Variants of a minibinder against a SpoVT-AbrB domain-containing protein

Target, a SpoVT-AbrB domain-containing protein from Bacteroidota (possibly a single domain): MKIRMKDNSIRLRLMQQEVEQFKNKGKVVTTSQLGPSLAQAISYSLLKDEESEVVSASFIANNIKVLVPRELAKKWTDTDQVGIEGQMLLSEGEYLYILIEKDFKCLQERPNEDESDAFPNPLDTRC

Starting minibinder, 64 residues: MTLVERIVRRIASSPFADDPETRDNDVEIELSNRQEPDGLYAIVLYRLKGKADDDLDELAIPIN

Co-folded model of the target and the binder:
Amino acid sequence: MKIRMKDNSIRLRLMQQEVEQFKNKGKVVTTSQLGPSLAQAISYSLLKDEESEVVSASFIANNIKVLVPRELAKKWTDTDQVGIEGQMLLSEGEYLYILIEKDFKCLQERPNEDESDAFPNPLDTRC
Amino acid sequence: MTLVERIVRRIASSPFADDPETRDNDVEIELSNRQEPDGLYAIVLYRLKGKADDDLDELAIPIN
């Protein structure tokens, strides 16, 4: 799973196996070990939430948690819906934008056109 | 401080942040893991303030 943080936004991208794991287990966790000690590890996770009606995020004890209401999660995992969008109030007039997406670009071939259907696009290294 | 700013500062306080250019100037960070033949790596893609939007730098930190 990938997490991108830019300005007041968090974007999670999940590969097909990770979306299936989220569907079946309600949780996907990735840990980035940024140094030799446990204090230098950061975990980020996508979780189904039974208690909230909105998408939210928190950062506590080196854990980034992104919570998705059960109904939104079910729709997203059970359909061809690409992403879930949310926003969370941080302070007066400031919002955190949250995006959760399927990372199908890296696993899919180019749309079928008149030429070379057999070759993926080699130029996209930043899905 | 915003939620994203707190997270970025926590990442910047790691060993990867011993580089002075990453401490106070990161505007974009992406975390992932990469499996290589010699082991698993924590990948940090980042863009410093003032760089072009597609000008990302990479750190690959061995895990374990």
């Amino acid at each position: 799973m990938k997490i991108r943080m830019k300005d007041n936004s968090i974007r999670l991208r999940l590969m097909q196996q990770e979306v299936e794991q989220f569907k079946n287990k309600g949780k996907v966790v990735t840990t980035s070990q940024l140094g030799p000690s446990l204090a230098q590890a950061i975990s980020y996770s996508l979780l189904k939430d039974e208690e909230s009606e909105v998408v939210s995020a928190s950062f506590i004890a080196n854990n980034i948690k992104v919570l998705v209401p059960r109904e939104l999660a079910k729709k997203w995992t059970d359909t061809d819906q690409v992403g879930i969008e949310g926003q969370m109030l941080l302070s007066e007039g400031e919002y955190l934008y949250i995006l959760i997406e399927k990372d199908f670009k890296c696993l899919q071939e180019r749309p079928n056109e008149d030429e070379s259907d057999a070759f993926p696009n080699p130029l996209d290294t930043r899905c | 401080m915003t939620l994203v700013e707190r997270i970025v500062r926590r990442i910047a306080s790691s060993p990867f942040a011993d580089d002075p250019e990453t401490r106070d100037n990161d505007v974009e960070i992406e975390l992932s893991n990469r499996q290589e033949p010699d082991g698993l790596y924590a990948i940090v893609l980042y863009r410093l303030k003032g760089k072009a939007d597609d000008d990302l730098d990479e750190l690959a930190i061995p895990i374990n």

All structures and outcomes here come from computation, and none has been measured in an experiment.

The site lies mostly on the target's strands. The binder's first strand pairs with the target backbone, binder I29 with target M5 and binder L31 with target I3. The binder's first helix covers a largely hydrophobic surface that includes target M5, L34, I42, F59 and I64. Binder E28 and E30 form salt bridges with target R4, and E30 also reaches target R13. Each trial changes the binder and is compared with the working design, the best sequence up to that point.

Trial 1 is S14→I, at a helix position where serine rests against target L34. The variant scores below the starting design. It has no reliable modelled pose, so contacts cannot explain why a hydrophobic side chain beside a leucine fails to help.

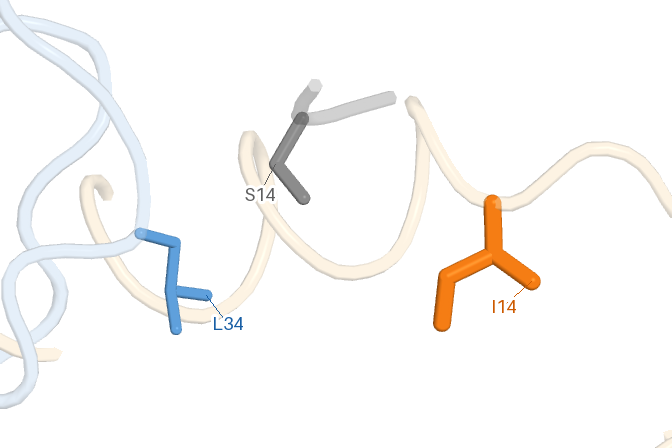
S14→I laid onto the earlier pose near target L34, with the old side chain gray, the new one orange and the target's residues blue. Here and below, any dashes link polar atoms that lie close in one sampled model; some don't hold up in repeat predictions, and the text doesn't count them.

Trial 2, N33→A, replaces a first-strand asparagine that hydrogen-bonds to the backbone of target T31. The result is a predicted loss, and the binder's placement becomes uncertain. A methyl side chain cannot make that hydrogen bond, which may be the cost.

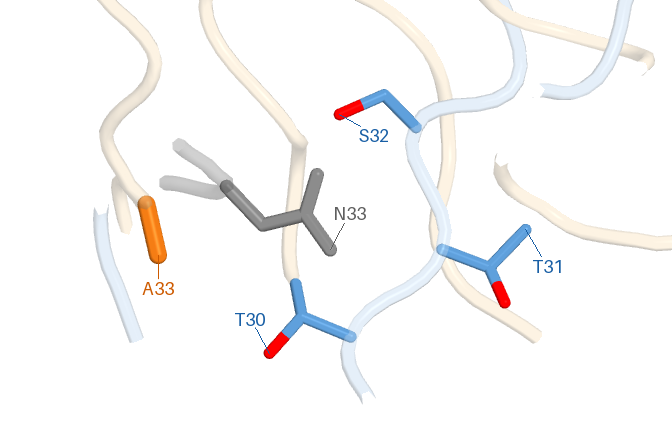
N33→A laid onto the earlier pose, beside target T30, T31 and S32.

Trial 3 is I29→Q. The isoleucine both pairs with the backbone of target M5 and lies against that residue. The calculation disfavors the change and settles on no dependable complex. A polar amide is probably a poor partner for the nonpolar methionine.

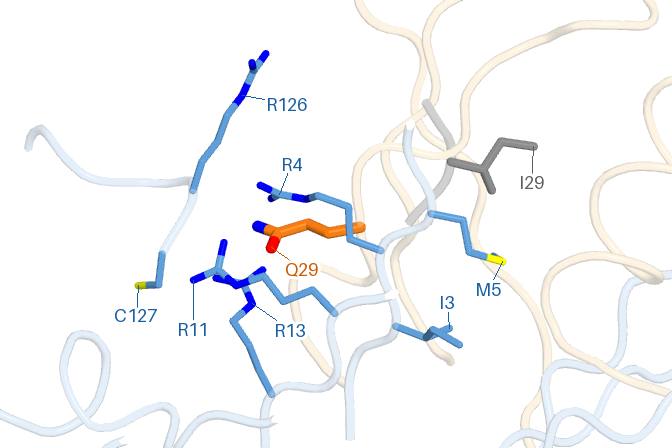
I29→Q overlaid on the earlier pose, with target residues including I3, R4 and M5.

Trial 4, I29→R, replaces the same neighbor of target M5. It underperforms in silico, again without a trustworthy pose. Arginine would bring a positive charge to a hydrophobic contact flanked by target R4 and K6, a plausible mismatch.

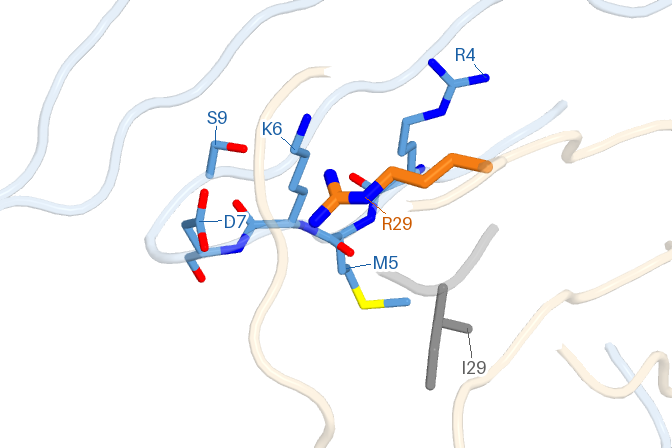
I29→R overlaid on the earlier pose, near target R4, M5, K6 and D7.

Trial 5 makes I29→T, putting a smaller branched residue opposite target M5. This is a predicted loss, with the new contacts unresolved. Threonine keeps the β-branching that suits a strand, so isoleucine's nonpolar bulk seems to matter as well.

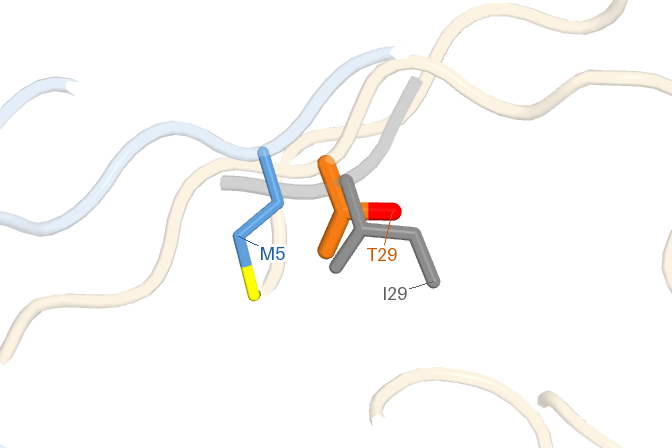
I29→T beside target M5.

Trial 6 is L31→Q. The leucine sits among target I3, M5 and Y44, and its backbone hydrogen-bonds to I3 and Y44. The variant scores below the starting design and cannot be placed with confidence. Burying an amide here likely costs hydration while giving up hydrophobic packing.

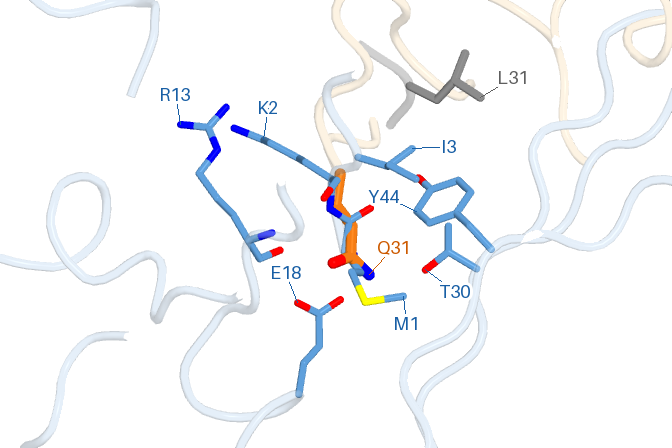
L31→Q laid onto the earlier pose, with target residues including K2, I3 and Y44.

Trial 7, D26→V, changes a loop residue just before the binder's first strand, where aspartate has no persistent contact with the target. The result is a large predicted gain, and V26 enters the working design. Valine makes no lasting contact either, and binder E28 loses its packing and salt bridge with target R4, so the contacts do not explain the gain. An effect on the binder's own loop shape is possible.

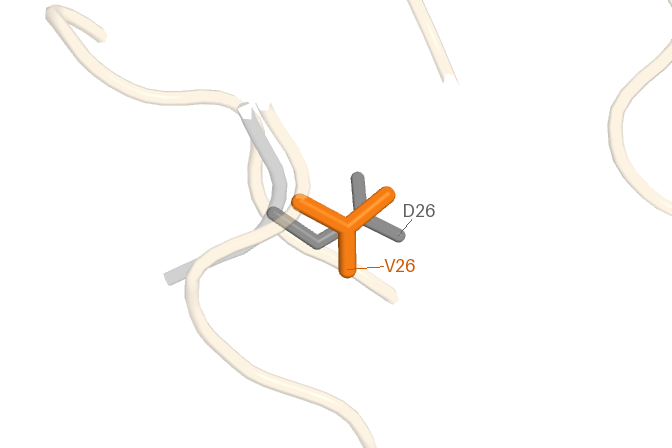
D26→V, with no target residue close enough to draw.

Trial 8 is A17→P, at another binder loop position without a regular target partner. It is strongly disfavored by the calculation. Proline also stays clear of the target, but binder L3 shifts from target A57 and S58 to M5, N8 and I10, and binder V4 leaves target N8. Proline's restricted backbone may alter how the preceding helix sits.

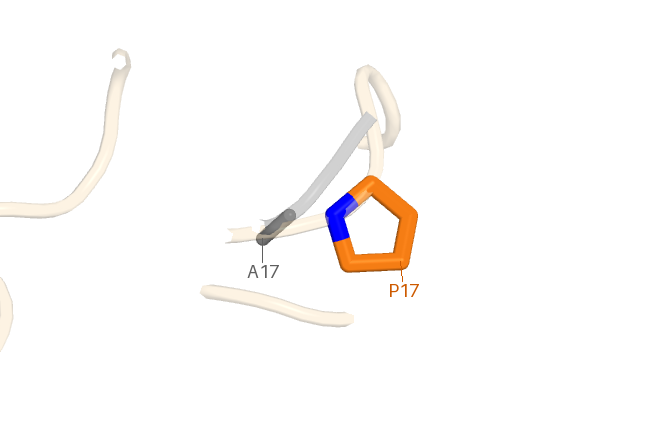
A17→P with the old binder laid onto the new pose and no target residue within drawing range.

Trial 9, N33→Y, returns to the asparagine bonded to the backbone of target T31. The variant is about level with the working design and is not kept. Tyrosine retains a hydrogen bond there and adds contact with target T30, while binder R6 loses target F59 and binder P15 loses target L34. These shifts may cancel, and the retained bond could explain why tyrosine is tolerated whereas alanine, in the starting design, is not.

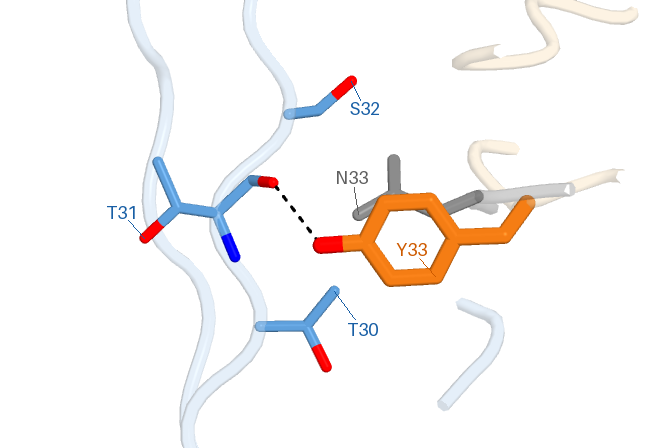
N33→Y beside target T30, T31 and S32.

Trial 10 is R10→D. This helix arginine lies against target F59 and hydrogen-bonds to target N62 and the backbone of target A39. A large predicted loss follows, leaving no reliable pose. Aspartate is probably too short to span those partners, and it lacks arginine's side-chain hydrogen-bond donors.

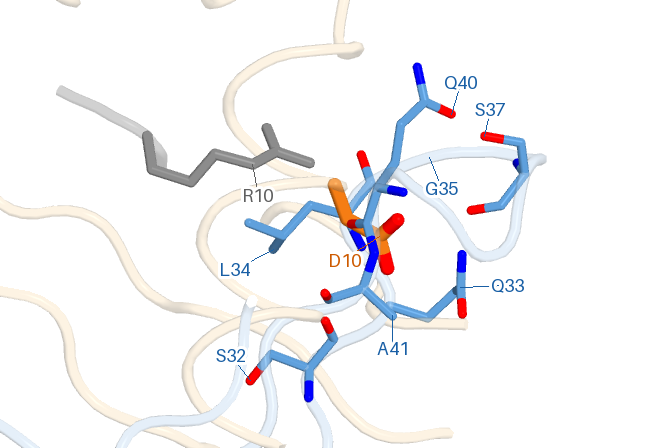
R10→D laid onto the earlier pose, with target residues including L34, G35, S37 and Q40.

Trial 11 makes S14→I with binder V26 now present, the serine still touching target L34. The variant outperforms the working design in silico, and I14 is carried forward. Isoleucine contacts target L34, Q40 and I42, although binder L3 loses target S58 and binder R6 loses target F59. Broader nonpolar packing likely supplies the gain. Since the same change loses in trial 1, its benefit seems to depend on V26, perhaps because the binder must already be well seated.

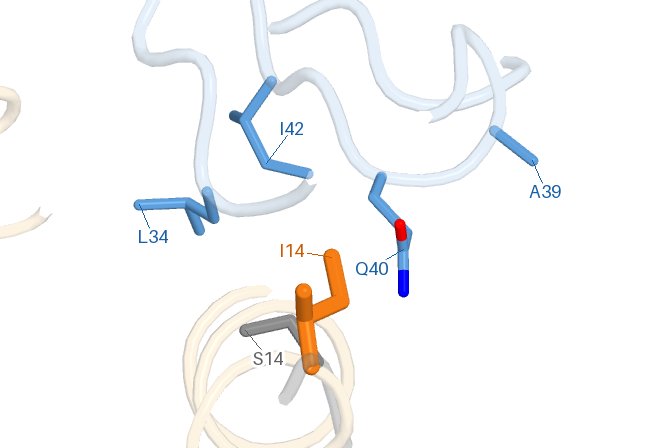
S14→I among target L34, A39, Q40 and I42.

Trial 12, V27→E, replaces a first-strand valine that only grazes target M5, K6 and D7. The prediction is essentially unchanged, and valine stays. Glutamate just brushes target M5. Elsewhere, binder E30 gains target K2 and binder N33 and A42 gain target S32, while binder V4 loses target K6 and D7 and binder R10 loses its bond to target A39. Position 27 appears peripheral enough to accept a charge.

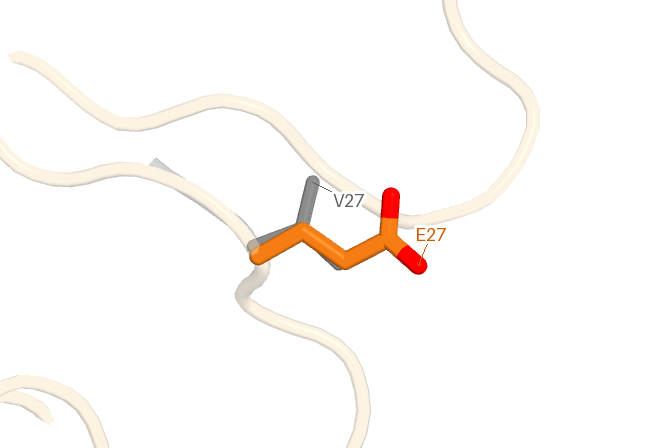
V27→E, with no target residue near enough to show.

Trial 13 is I63→V, shortening a loop residue that leans on target Q33. The two designs roughly tie, and isoleucine is retained. Valine keeps the same contact, suggesting that the extra carbon contributes little.

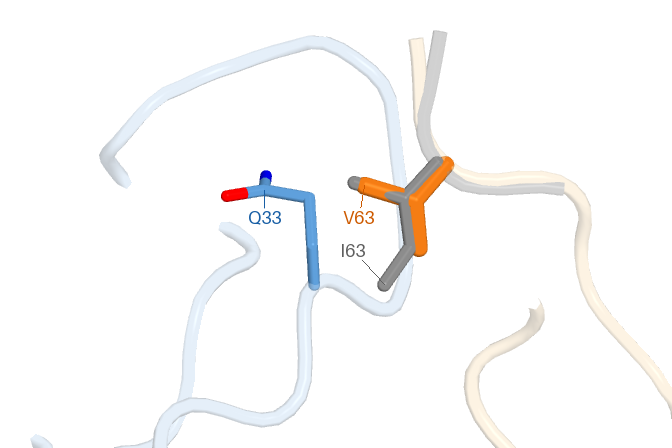
I63→V beside target Q33.

Trial 14, V26→I, adds a carbon to a loop residue with no sustained target contact. It scores far below the working design, and its pose is uncertain. Both residues are hydrophobic and β-branched, so neither those traits nor removal of aspartate's charge suffices to explain valine's advantage. The contacts leave this narrow preference unexplained.

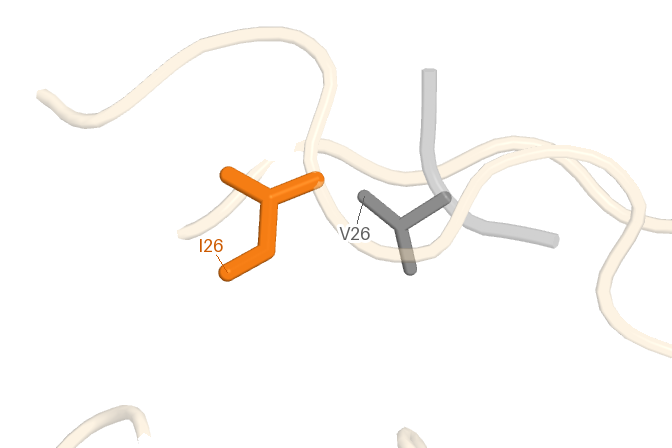
V26→I laid onto the earlier pose, with no target residue close enough to draw.

Trial 15 is A42→S, in the binder's second strand, where alanine lightly touches target S32, Q33 and L34. The calculation is indifferent, so the change is not adopted. Serine hydrogen-bonds to the backbone of target Q33, and binder L3 regains target S58. Meanwhile binder V4 loses target K6 and D7, and binder R10 loses its bond to target A39. The new bond may do little more than replace one with water.

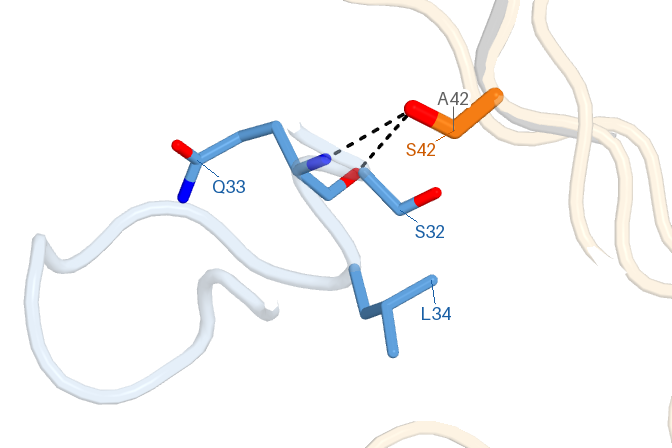
A42→S beside target S32, Q33 and L34.

Trial 16 makes I29→R in the design carrying V26 and I14, where isoleucine still pairs with and presses against target M5. The variant underperforms by a wide margin in silico. Arginine keeps the backbone hydrogen bond but loses the packing. Binder I11 also trades target M5 for L34, binder V4 loses target K6 and D7, and binder A42 gains target S32. Together with the glutamine and threonine results, this suggests that strand pairing needs hydrophobic cover over target M5.

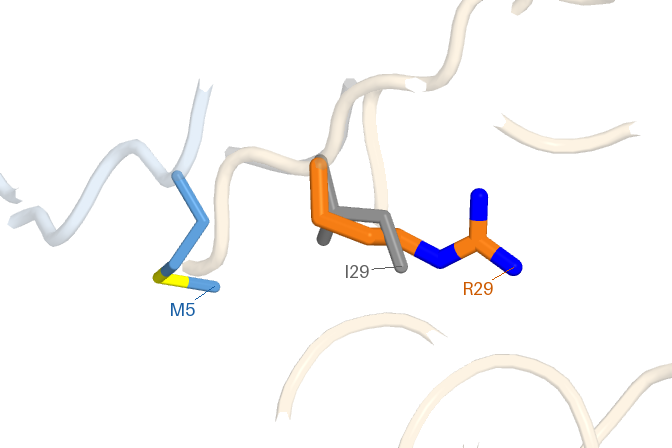
I29→R beside target M5.

Trial 17, T2→N, changes a residue near the binder's N terminus that skims target D7, N8 and E94. The outcome is a large predicted loss. Asparagine settles against target D7 and binder E28 regains its salt bridge with target R4, while binder R10 loses its bond to target A39. That bond also disappears in neutral trials, so the contacts do not account for a loss this large.

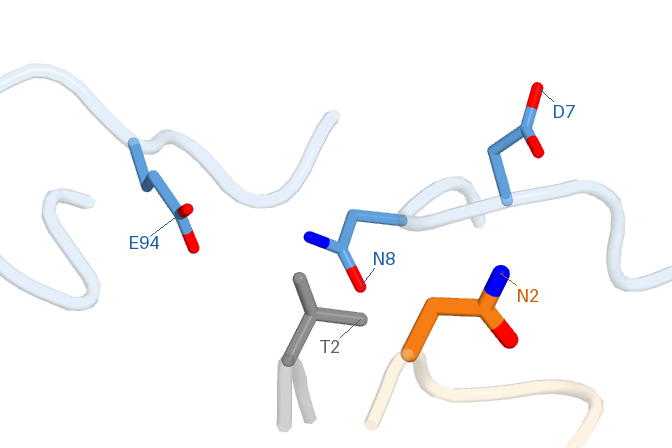
T2→N near target D7, N8 and E94.

Trial 18 is A42→L, enlarging the alanine at the fringe of target S32, Q33 and L34. It comes out about even with the working design, which stays as it is. Leucine fits against target S32 and L34, while binder I11 moves from target M5 to L34 and binder V4 loses target K6 and D7. As with serine, a local addition may be offset along the helix.

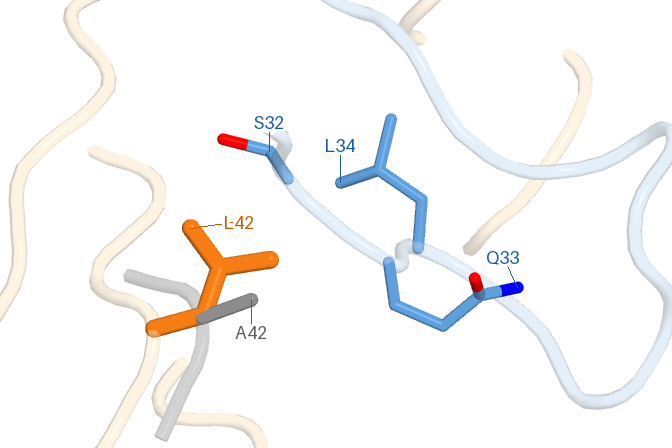
A42→L beside target S32, Q33 and L34.

The best design overall is that of trial 11, which carries D26→V and S14→I. It scores far above the start and has a confidently predicted interface.

Its sequence: MTLVERIVRRIASIPFADDPETRDNVVEIELSNRQEPDGLYAIVLYRLKGKADDDLDELAIPIN

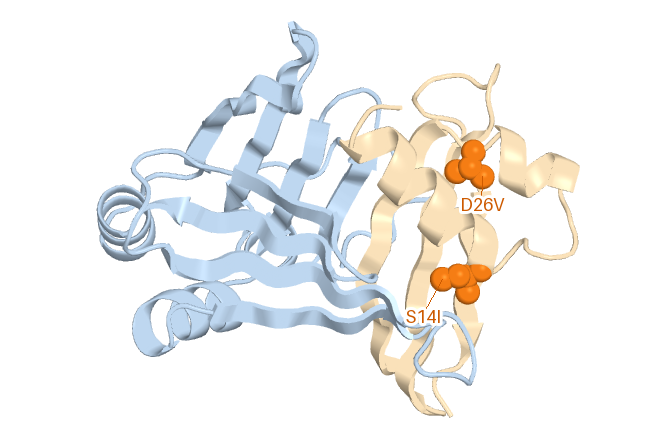
The whole final complex, with the target pale blue, the binder pale orange and the side chains changed by D26→V and S14→I as orange spheres.

The predictions favor a binder that pairs a strand with target I3 and M5 and covers the adjoining hydrophobic surface. On that strand, binder I29 and L31 supply bulky nonpolar side chains for target I3, M5, I42 and Y44. On the helix, binder V4 lies along target M5 to I10, while I7, I11 and I14 between them cover target M5, L34, I42, F59 and I64. Around this core, the calculation prefers a long hydrogen-bond donor at binder position 10, arginine reaching target A39 and N62, and a side chain at binder position 33 that can bond to the backbone of target T31. Binder E30 keeps a salt bridge with target R13, although, like binder V4, I7 and I11, it is not varied here.

Away from the contacts, the predictions strongly favor valine at binder position 26 over both aspartate and isoleucine, and I14 helps only with that valine present. Binder positions 27, 42 and 63 accept the substitutions tried without benefit. The binder changes to avoid, as modelled, are polar or charged residues at 29, glutamine at 31, aspartate at 10, alanine at 33, proline at 17 and asparagine at 2.